# A helical minibinder on the sheet of a ubiquitin-like domain

The covered surface was a patch of β-sheet and its bordering loops on a ubiquitin-like domain-containing protein from jawed vertebrates. A 79-residue minibinder lay across it, mainly through its first and third helices.

Target sequence: MGDIYQIVVIGFRGEKKTVDVATSEDDFNKTTISAFKEKLMVKFPELKGAQFRMMFTDVQLEDTDTFSMRKILNKSTIFLIVRMPGGAAPAHTHTHTHPAG

Starting binder: GFDYEDFFDSFLRYLRRIVRRAEKLSEKELRRIFNRIIRQIRRFARRLKSPYFRILARIMIAQVKEIYRQIIRRRRRRQ

In silico complex, binder last:
């Protein structure tokens, strides 16, 4: 219904979620990665305090990039890859204990 | 321990080399190469006893599939 421009996000655990970005193509195209990150933090509270890469295809997205600069279109997929400088796993990757419980 | 950042950076460098050469390959050749990459990721993930790497491998596979889809879509737009 209507013109809602969206991004599909694949999170740390491979979960897929859709994020609403804009209601016009012009606003969508002008969206910066930094502004998009603000929307992400609201929808994915587990990202607070995490260090991660944002990937579109083989391109790592930077805060000053815009969707138009990187040719990100409606319903494109952006991947979140957790940064692991000391080799530590995020807390949620140890969820394999769920099948035992 | 295992340097996941260096591993992922090496993976990206490899993917970028394939994407750069992709325009000279047939759709069938691209499918073969990308399927081989996916199989290699799965094989390596099975060898590691790392819950984090199993999750990362799933994400890397999804990323590889998305790259293939974008290459094919760009070819269709140019026709």
């Amino acid at each position: 219904m209507g013109d809602i421009y969206q991004i599909v996000v694949i999170g740390f655990r491979g979960e897929k979620k859709t994020v609403d970005v804009a209601t016009s193509e012009d606003d969508f195209n002008k969206t910066t990665i930094s502004a998009f990150k603000e929307k992400l933090m609201v929808k994915f509270p587990e990202l607070k305090g995490a260090q991660f890469r944002m990937m579109f295809t083989d391109v790592q997205l930077e805060d000053t990039d815009t969707f138009s600069m990187r040719k990100i279109l409606n319903k494109s997929t952006i991947f979140l890859i957790v940064r692991m400088p000391g080799g530590a796993a995020p807390a949620h990757t140890h969820t394999h204990t769920h099948p035992a419980g | 321990g295992f340097d996941y950042e260096d591993f992922f950076d090496s993976f990206l460098r490899y993917l970028r080399r394939i994407v750069r050469r992709a325009e000279k390959l047939s759709e069938k050749e691209l499918r073969r190469i990308f399927n081989r990459i996916i199989r290699q990721i799965r094989r390596f993930a099975r060898r590691l006893k790392s819950p984090y790497f199993r999750i990362l491998a799933r994400i890397m596979i999804a990323q590889v599939k998305e790259i293939y889809r974008q290459i094919i879509r760009r070819r269709r737009r140019r026709q």

Structures and changes in binding were all computed predictions, with nothing measured at the bench. Each round edited the best binder so far, called the reference, and was compared with it.

## Round 1: F8E

F8E made predicted affinity much lower, and the variant could not be reliably placed. On helix 1, the binder's Phe8 had rested against the target's Arg53, Met55 and Ile81. Glutamate probably suited this largely nonpolar site poorly, despite the nearby arginine, since burying a carboxylate costs it its water.

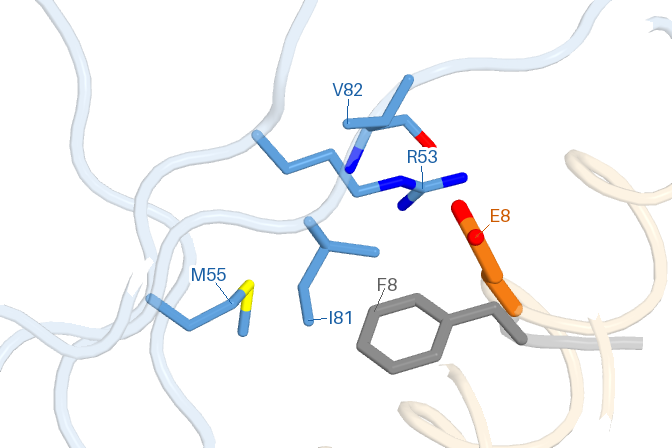
F8E overlaid on the earlier pose, with the old side chain gray, the new one orange and target Arg53, Met55, Ile81 and Val82 blue. The close-ups each come from a single predicted structure, whose polar contacts are dashed; the text follows the consensus of the predictions, so the two can differ.

## Round 2: D9W

Predicted affinity was lower with D9W. The binder's Asp9 had formed a salt bridge with target Arg53, whereas tryptophan leaned on target Gln60. The binder shifted, and its Phe8 also lost Arg53. The new packing apparently did not repay these losses.

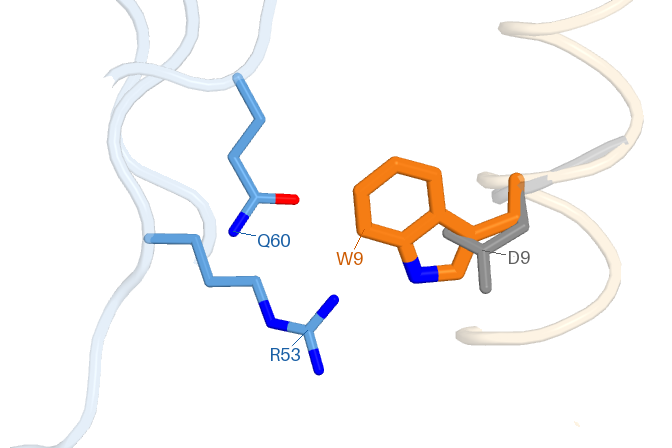
D9W with target Arg53 and Gln60, the old binder overlaid on the new pose.

## Round 3: I55F/A62K

I55F/A62K gave higher predicted affinity and became the reference. On helix 3, phenylalanine kept isoleucine's contact with target Arg13, while lysine reached target Gly14 in place of alanine's contact with target Phe79. As the pose moved, binder Tyr52 gained packing against target Val82. An aromatic ring can pair well with arginine, but neither edit was tested alone.

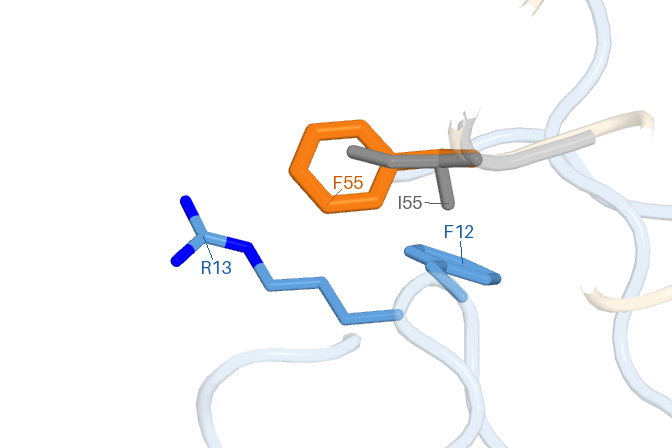
I55F beside target Phe12 and Arg13, the old binder overlaid on the new pose.

## Round 4: F44Y/Y52F/F55N

With F44Y/Y52F/F55N, predicted affinity was far lower and no dependable complex emerged. Binder Phe44, on helix 2, had touched Pro99 in the target's tail, and binder Phe55 had lain against target Arg13. Binder Tyr52 had contacted target Val82 and Met84, hydrogen-bonding to the Val82 backbone. The edits added one hydroxyl, removed another and took away a ring, and their effects could not be separated.

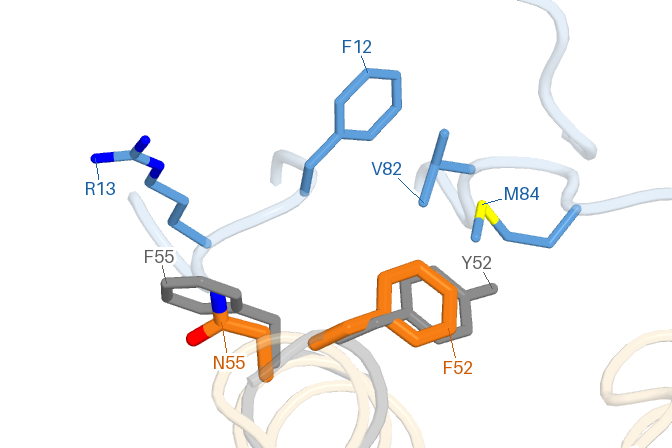
Y52F and F55N on the earlier pose, with target Phe12, Arg13, Val82 and Met84.

## Round 5: R16L/Y52F

R16L/Y52F also led to much lower predicted affinity, leaving the binder's position uncertain. Its Arg16 had lain against target Asp58 and hydrogen-bonded to that residue's backbone, which a leucine side chain cannot do. Y52F again removed the tyrosine hydroxyl near target Val82, so either edit could have been responsible.

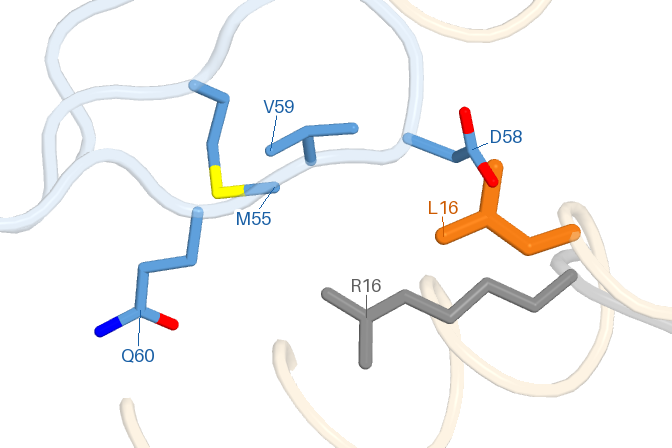
R16L on the earlier pose, near target Met55, Asp58, Val59 and Gln60.

## Round 6: F7W

Predicted affinity was far lower for F7W. Binder Phe7 had only grazed the target's His98, and tryptophan found no lasting partner. However, the pose changed and binder Phe8 came off target Met55. The larger ring may have acted indirectly, by disturbing how helix 1 sat.

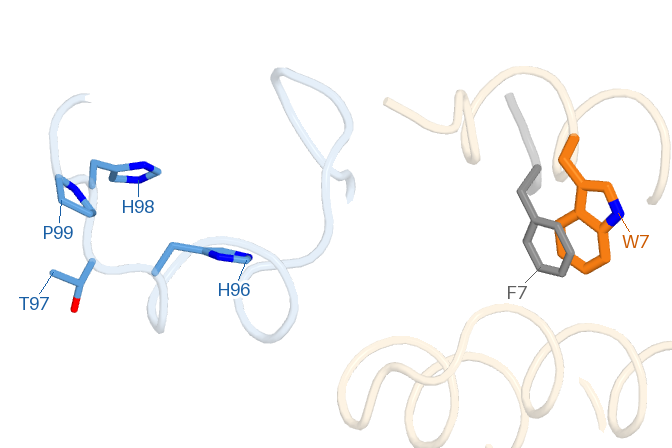
F7W with target His96, Thr97, His98 and Pro99.

## Round 7: F11W/R16A/R36W

F11W/R16A/R36W left predicted affinity much lower, without a trustworthy pose. The binder's Phe11 and Arg36 had made no persistent target contact, so the clearest loss was its Arg16 hydrogen bond to target Asp58. This echoed round 5, although the added tryptophans might also have disturbed the binder's fold.

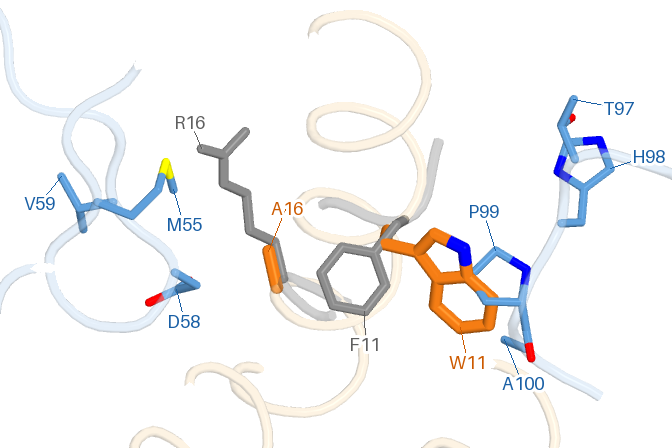
R16A and F11W on the earlier pose, with target Met55, Asp58, Val59 and Thr97 to Ala100.

## Round 8: I59V

The edit I59V yielded higher predicted affinity and was carried forward. Binder Ile59 had contacted the target's Phe12, Phe79 and Ile81, and valine kept Phe79 and Ile81 in a shifted pose. The contacts did not explain the gain, though a side chain shorter by one carbon may have let helix 3 settle more comfortably.

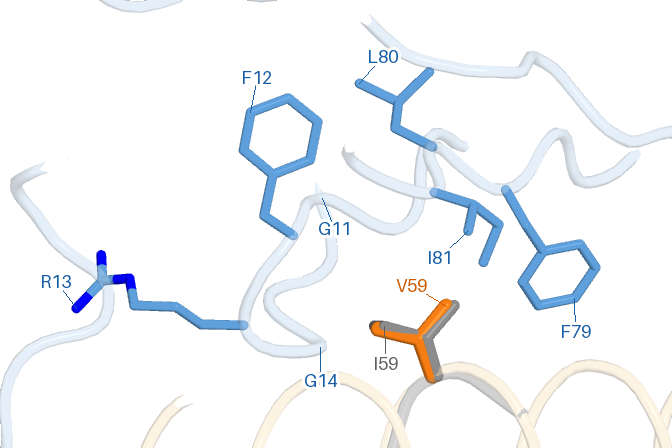
I59V among target Phe12, Phe79 and Ile81, the old binder overlaid on the new pose.

## Round 9: Q63H

For Q63H, predicted affinity was much lower. Like the binder's Gln63, histidine hydrogen-bonded to the backbone of target Thr57 and touched target Phe79, and it also reached target Met55. The pose shifted, with binder Lys62 exchanging its packing on target Gly14 for a backbone hydrogen bond. Little was visibly lost, so the cause remained unclear.

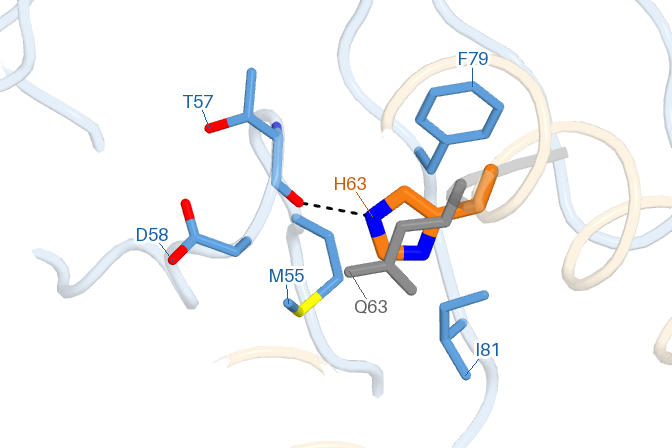
Q63H with target Met55, Thr57, Asp58, Phe79 and Ile81.

## Round 10: E5L/L12I

E5L/L12I produced far lower predicted affinity and no credible docking arrangement. Binder Glu5 had formed salt bridges with target Arg53 and Arg83 and a hydrogen bond to the target's Met84 backbone, all impossible for leucine's side chain. That was the likelier cause, but isoleucine's different branching could also have spoiled the fit of binder position 12 against target Met55.

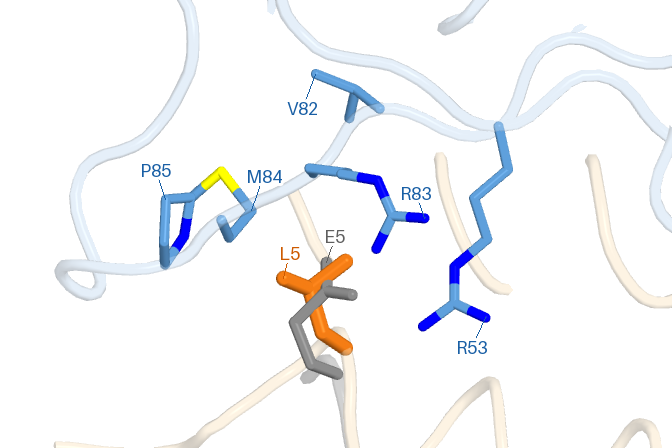
E5L on the earlier pose, with target Arg53, Arg83 and Met84.

## Round 11: F8Y/Y52E/L56M

Predicted affinity was higher with F8Y/Y52E/L56M, which became the reference. Binder Tyr8 preserved the ring's contacts with target Arg53, Met55 and Ile81. Binder Met56 kept leucine's contact with Ile81 and extended to target Met84. Binder Glu52 still touched Met84 but gave up target Val82, showing that the backbone hydrogen bond was dispensable in this combination. No single edit could take the credit.

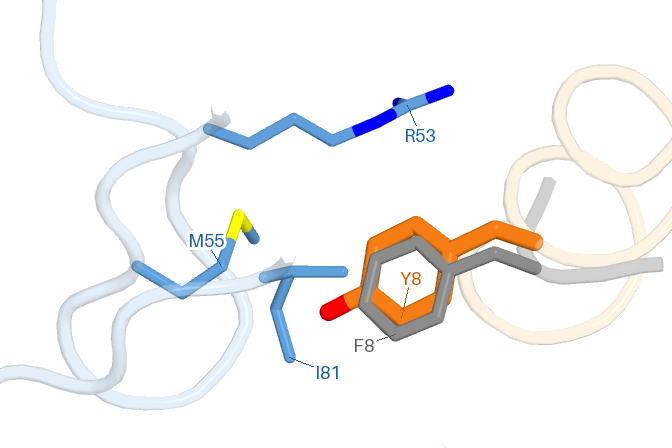
F8Y against target Arg53, Met55 and Ile81.

## Round 12: K62M

K62M left predicted affinity about the same, and the reference stood. Binder Lys62 had by now been touching target Gly14 and Phe79, while methionine touched target Ile10 and Phe79. The tie suggested that a long, flexible chain served here with or without a charge.

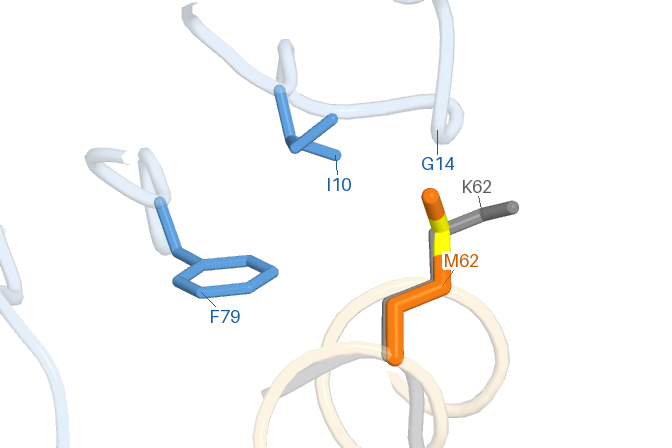
K62M with target Ile10, Gly14 and Phe79.

## Round 13: R54A/F55D

Predicted affinity was essentially unchanged by R54A/F55D, which was not adopted. Binder position 54 stayed clear of the target before and after. At binder position 55, aspartate remained against target Arg13 and added a salt bridge. Charge pairing apparently served about as well as the aromatic ring.

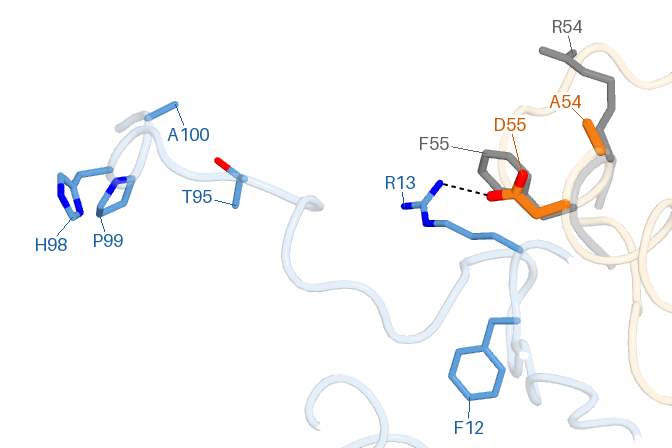
F55D and R54A with target Phe12, Arg13 and His98 to Ala100.

## Round 14: Q63M

Q63M resulted in much lower predicted affinity. Methionine kept target Phe79 and reached target Met55, but lost glutamine's hydrogen bond to the target's Thr57 backbone. Binder Val19 gained target Asp58, while binder Tyr8 lost Met55. Since histidine had kept the hydrogen bond and still fared poorly, glutamine's shape probably mattered as well as its polarity.

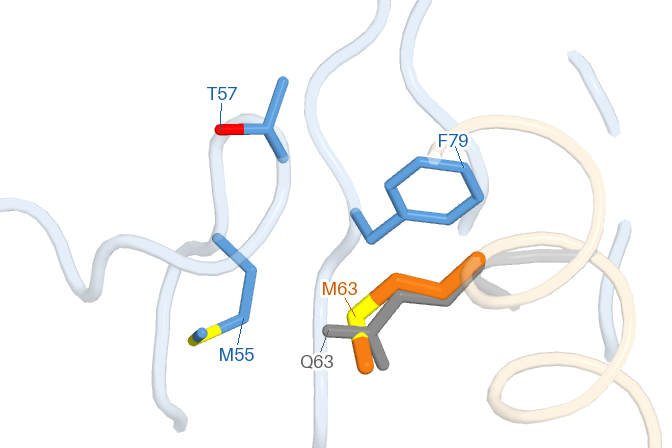
Q63M with target Met55, Thr57 and Phe79, the old binder overlaid on the new pose.

## Round 15: R58K/Q63H/I67V

Lower predicted affinity followed R58K/Q63H/I67V. Binder Lys58 lost arginine's hydrogen bond to the backbone of target Arg13, and binder Val67 kept target Thr57 but not Asp58. Binder His63 retained glutamine's contacts.

In the altered pose, binder Tyr8 left target Arg53 and Met55, and binder Tyr4 moved from target Met84 to Phe12. New contacts from binder Val19 to target Asp58 and from binder Glu66 to the target's Thr77 backbone apparently did not compensate.

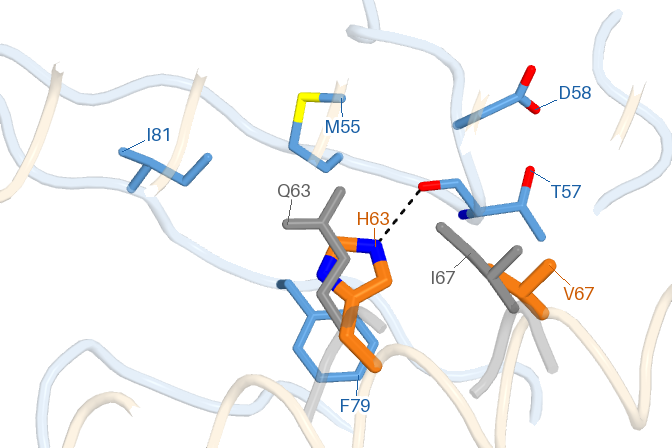
Q63H and I67V with target Met55, Thr57, Asp58, Phe79 and Ile81.

## Round 16: Y4I/K62R/E66R

With Y4I/K62R/E66R, predicted affinity was far lower and the binding geometry was unresolved. Binder Tyr4 had covered target Met84, and binder Lys62 and Glu66 had flanked target Phe79. Losing the ring could have hurt, as could placing two arginines a turn apart on an already basic helix.

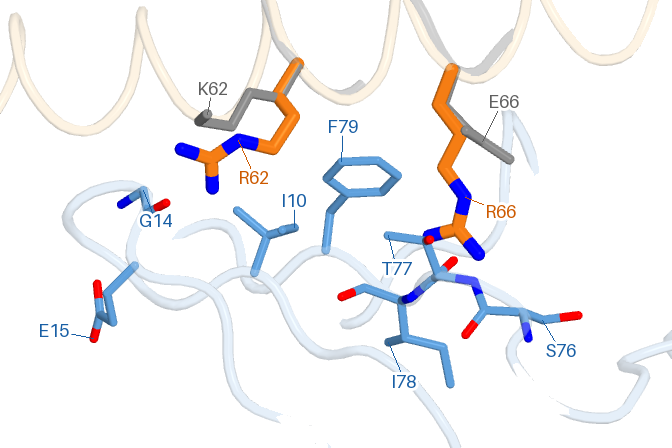
K62R and E66R on the earlier pose, near target Ile10, Gly14, Thr77 and Phe79.

## What this target wants from a binder

The best design came from round 11 and carried F8Y/Y52E/I55F/L56M/I59V/A62K. Its interface was confidently modelled, and its predicted affinity was much higher than at the start.

Final binder: GFDYEDFYDSFLRYLRRIVRRAEKLSEKELRRIFNRIIRQIRRFARRLKSPEFRFMARVMIKQVKEIYRQIIRRRRRRQ

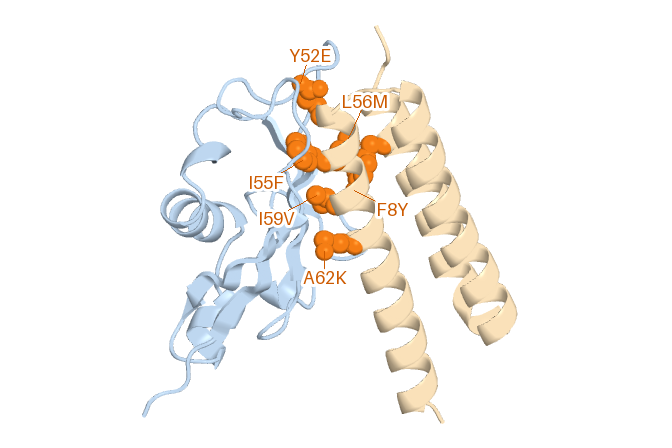
The final complex, with the target pale blue, the binder pale orange and side chains that differ from the start as orange spheres.

The predictions favored largely nonpolar cover for the target's Met55, Phe79 and Ile81: an aromatic ring at binder position 8 and a compact valine at 59, accompanied by Leu12 and Met56. Around this core they favored keeping the binder's Glu5 and Asp9 opposite the target's arginines, and its Gln63 at the backbone of target Thr57. Binder Arg16 and Arg58 also bonded to target backbone and appeared worth keeping, although they were changed only alongside other edits.

There was more freedom at binder position 55, where phenylalanine or aspartate could face target Arg13, and at 62, where lysine or methionine served. The predictions argued against a carboxylate at binder position 8, tryptophan at 7 or 9, and histidine or methionine at 63, even when the replacement made new contacts.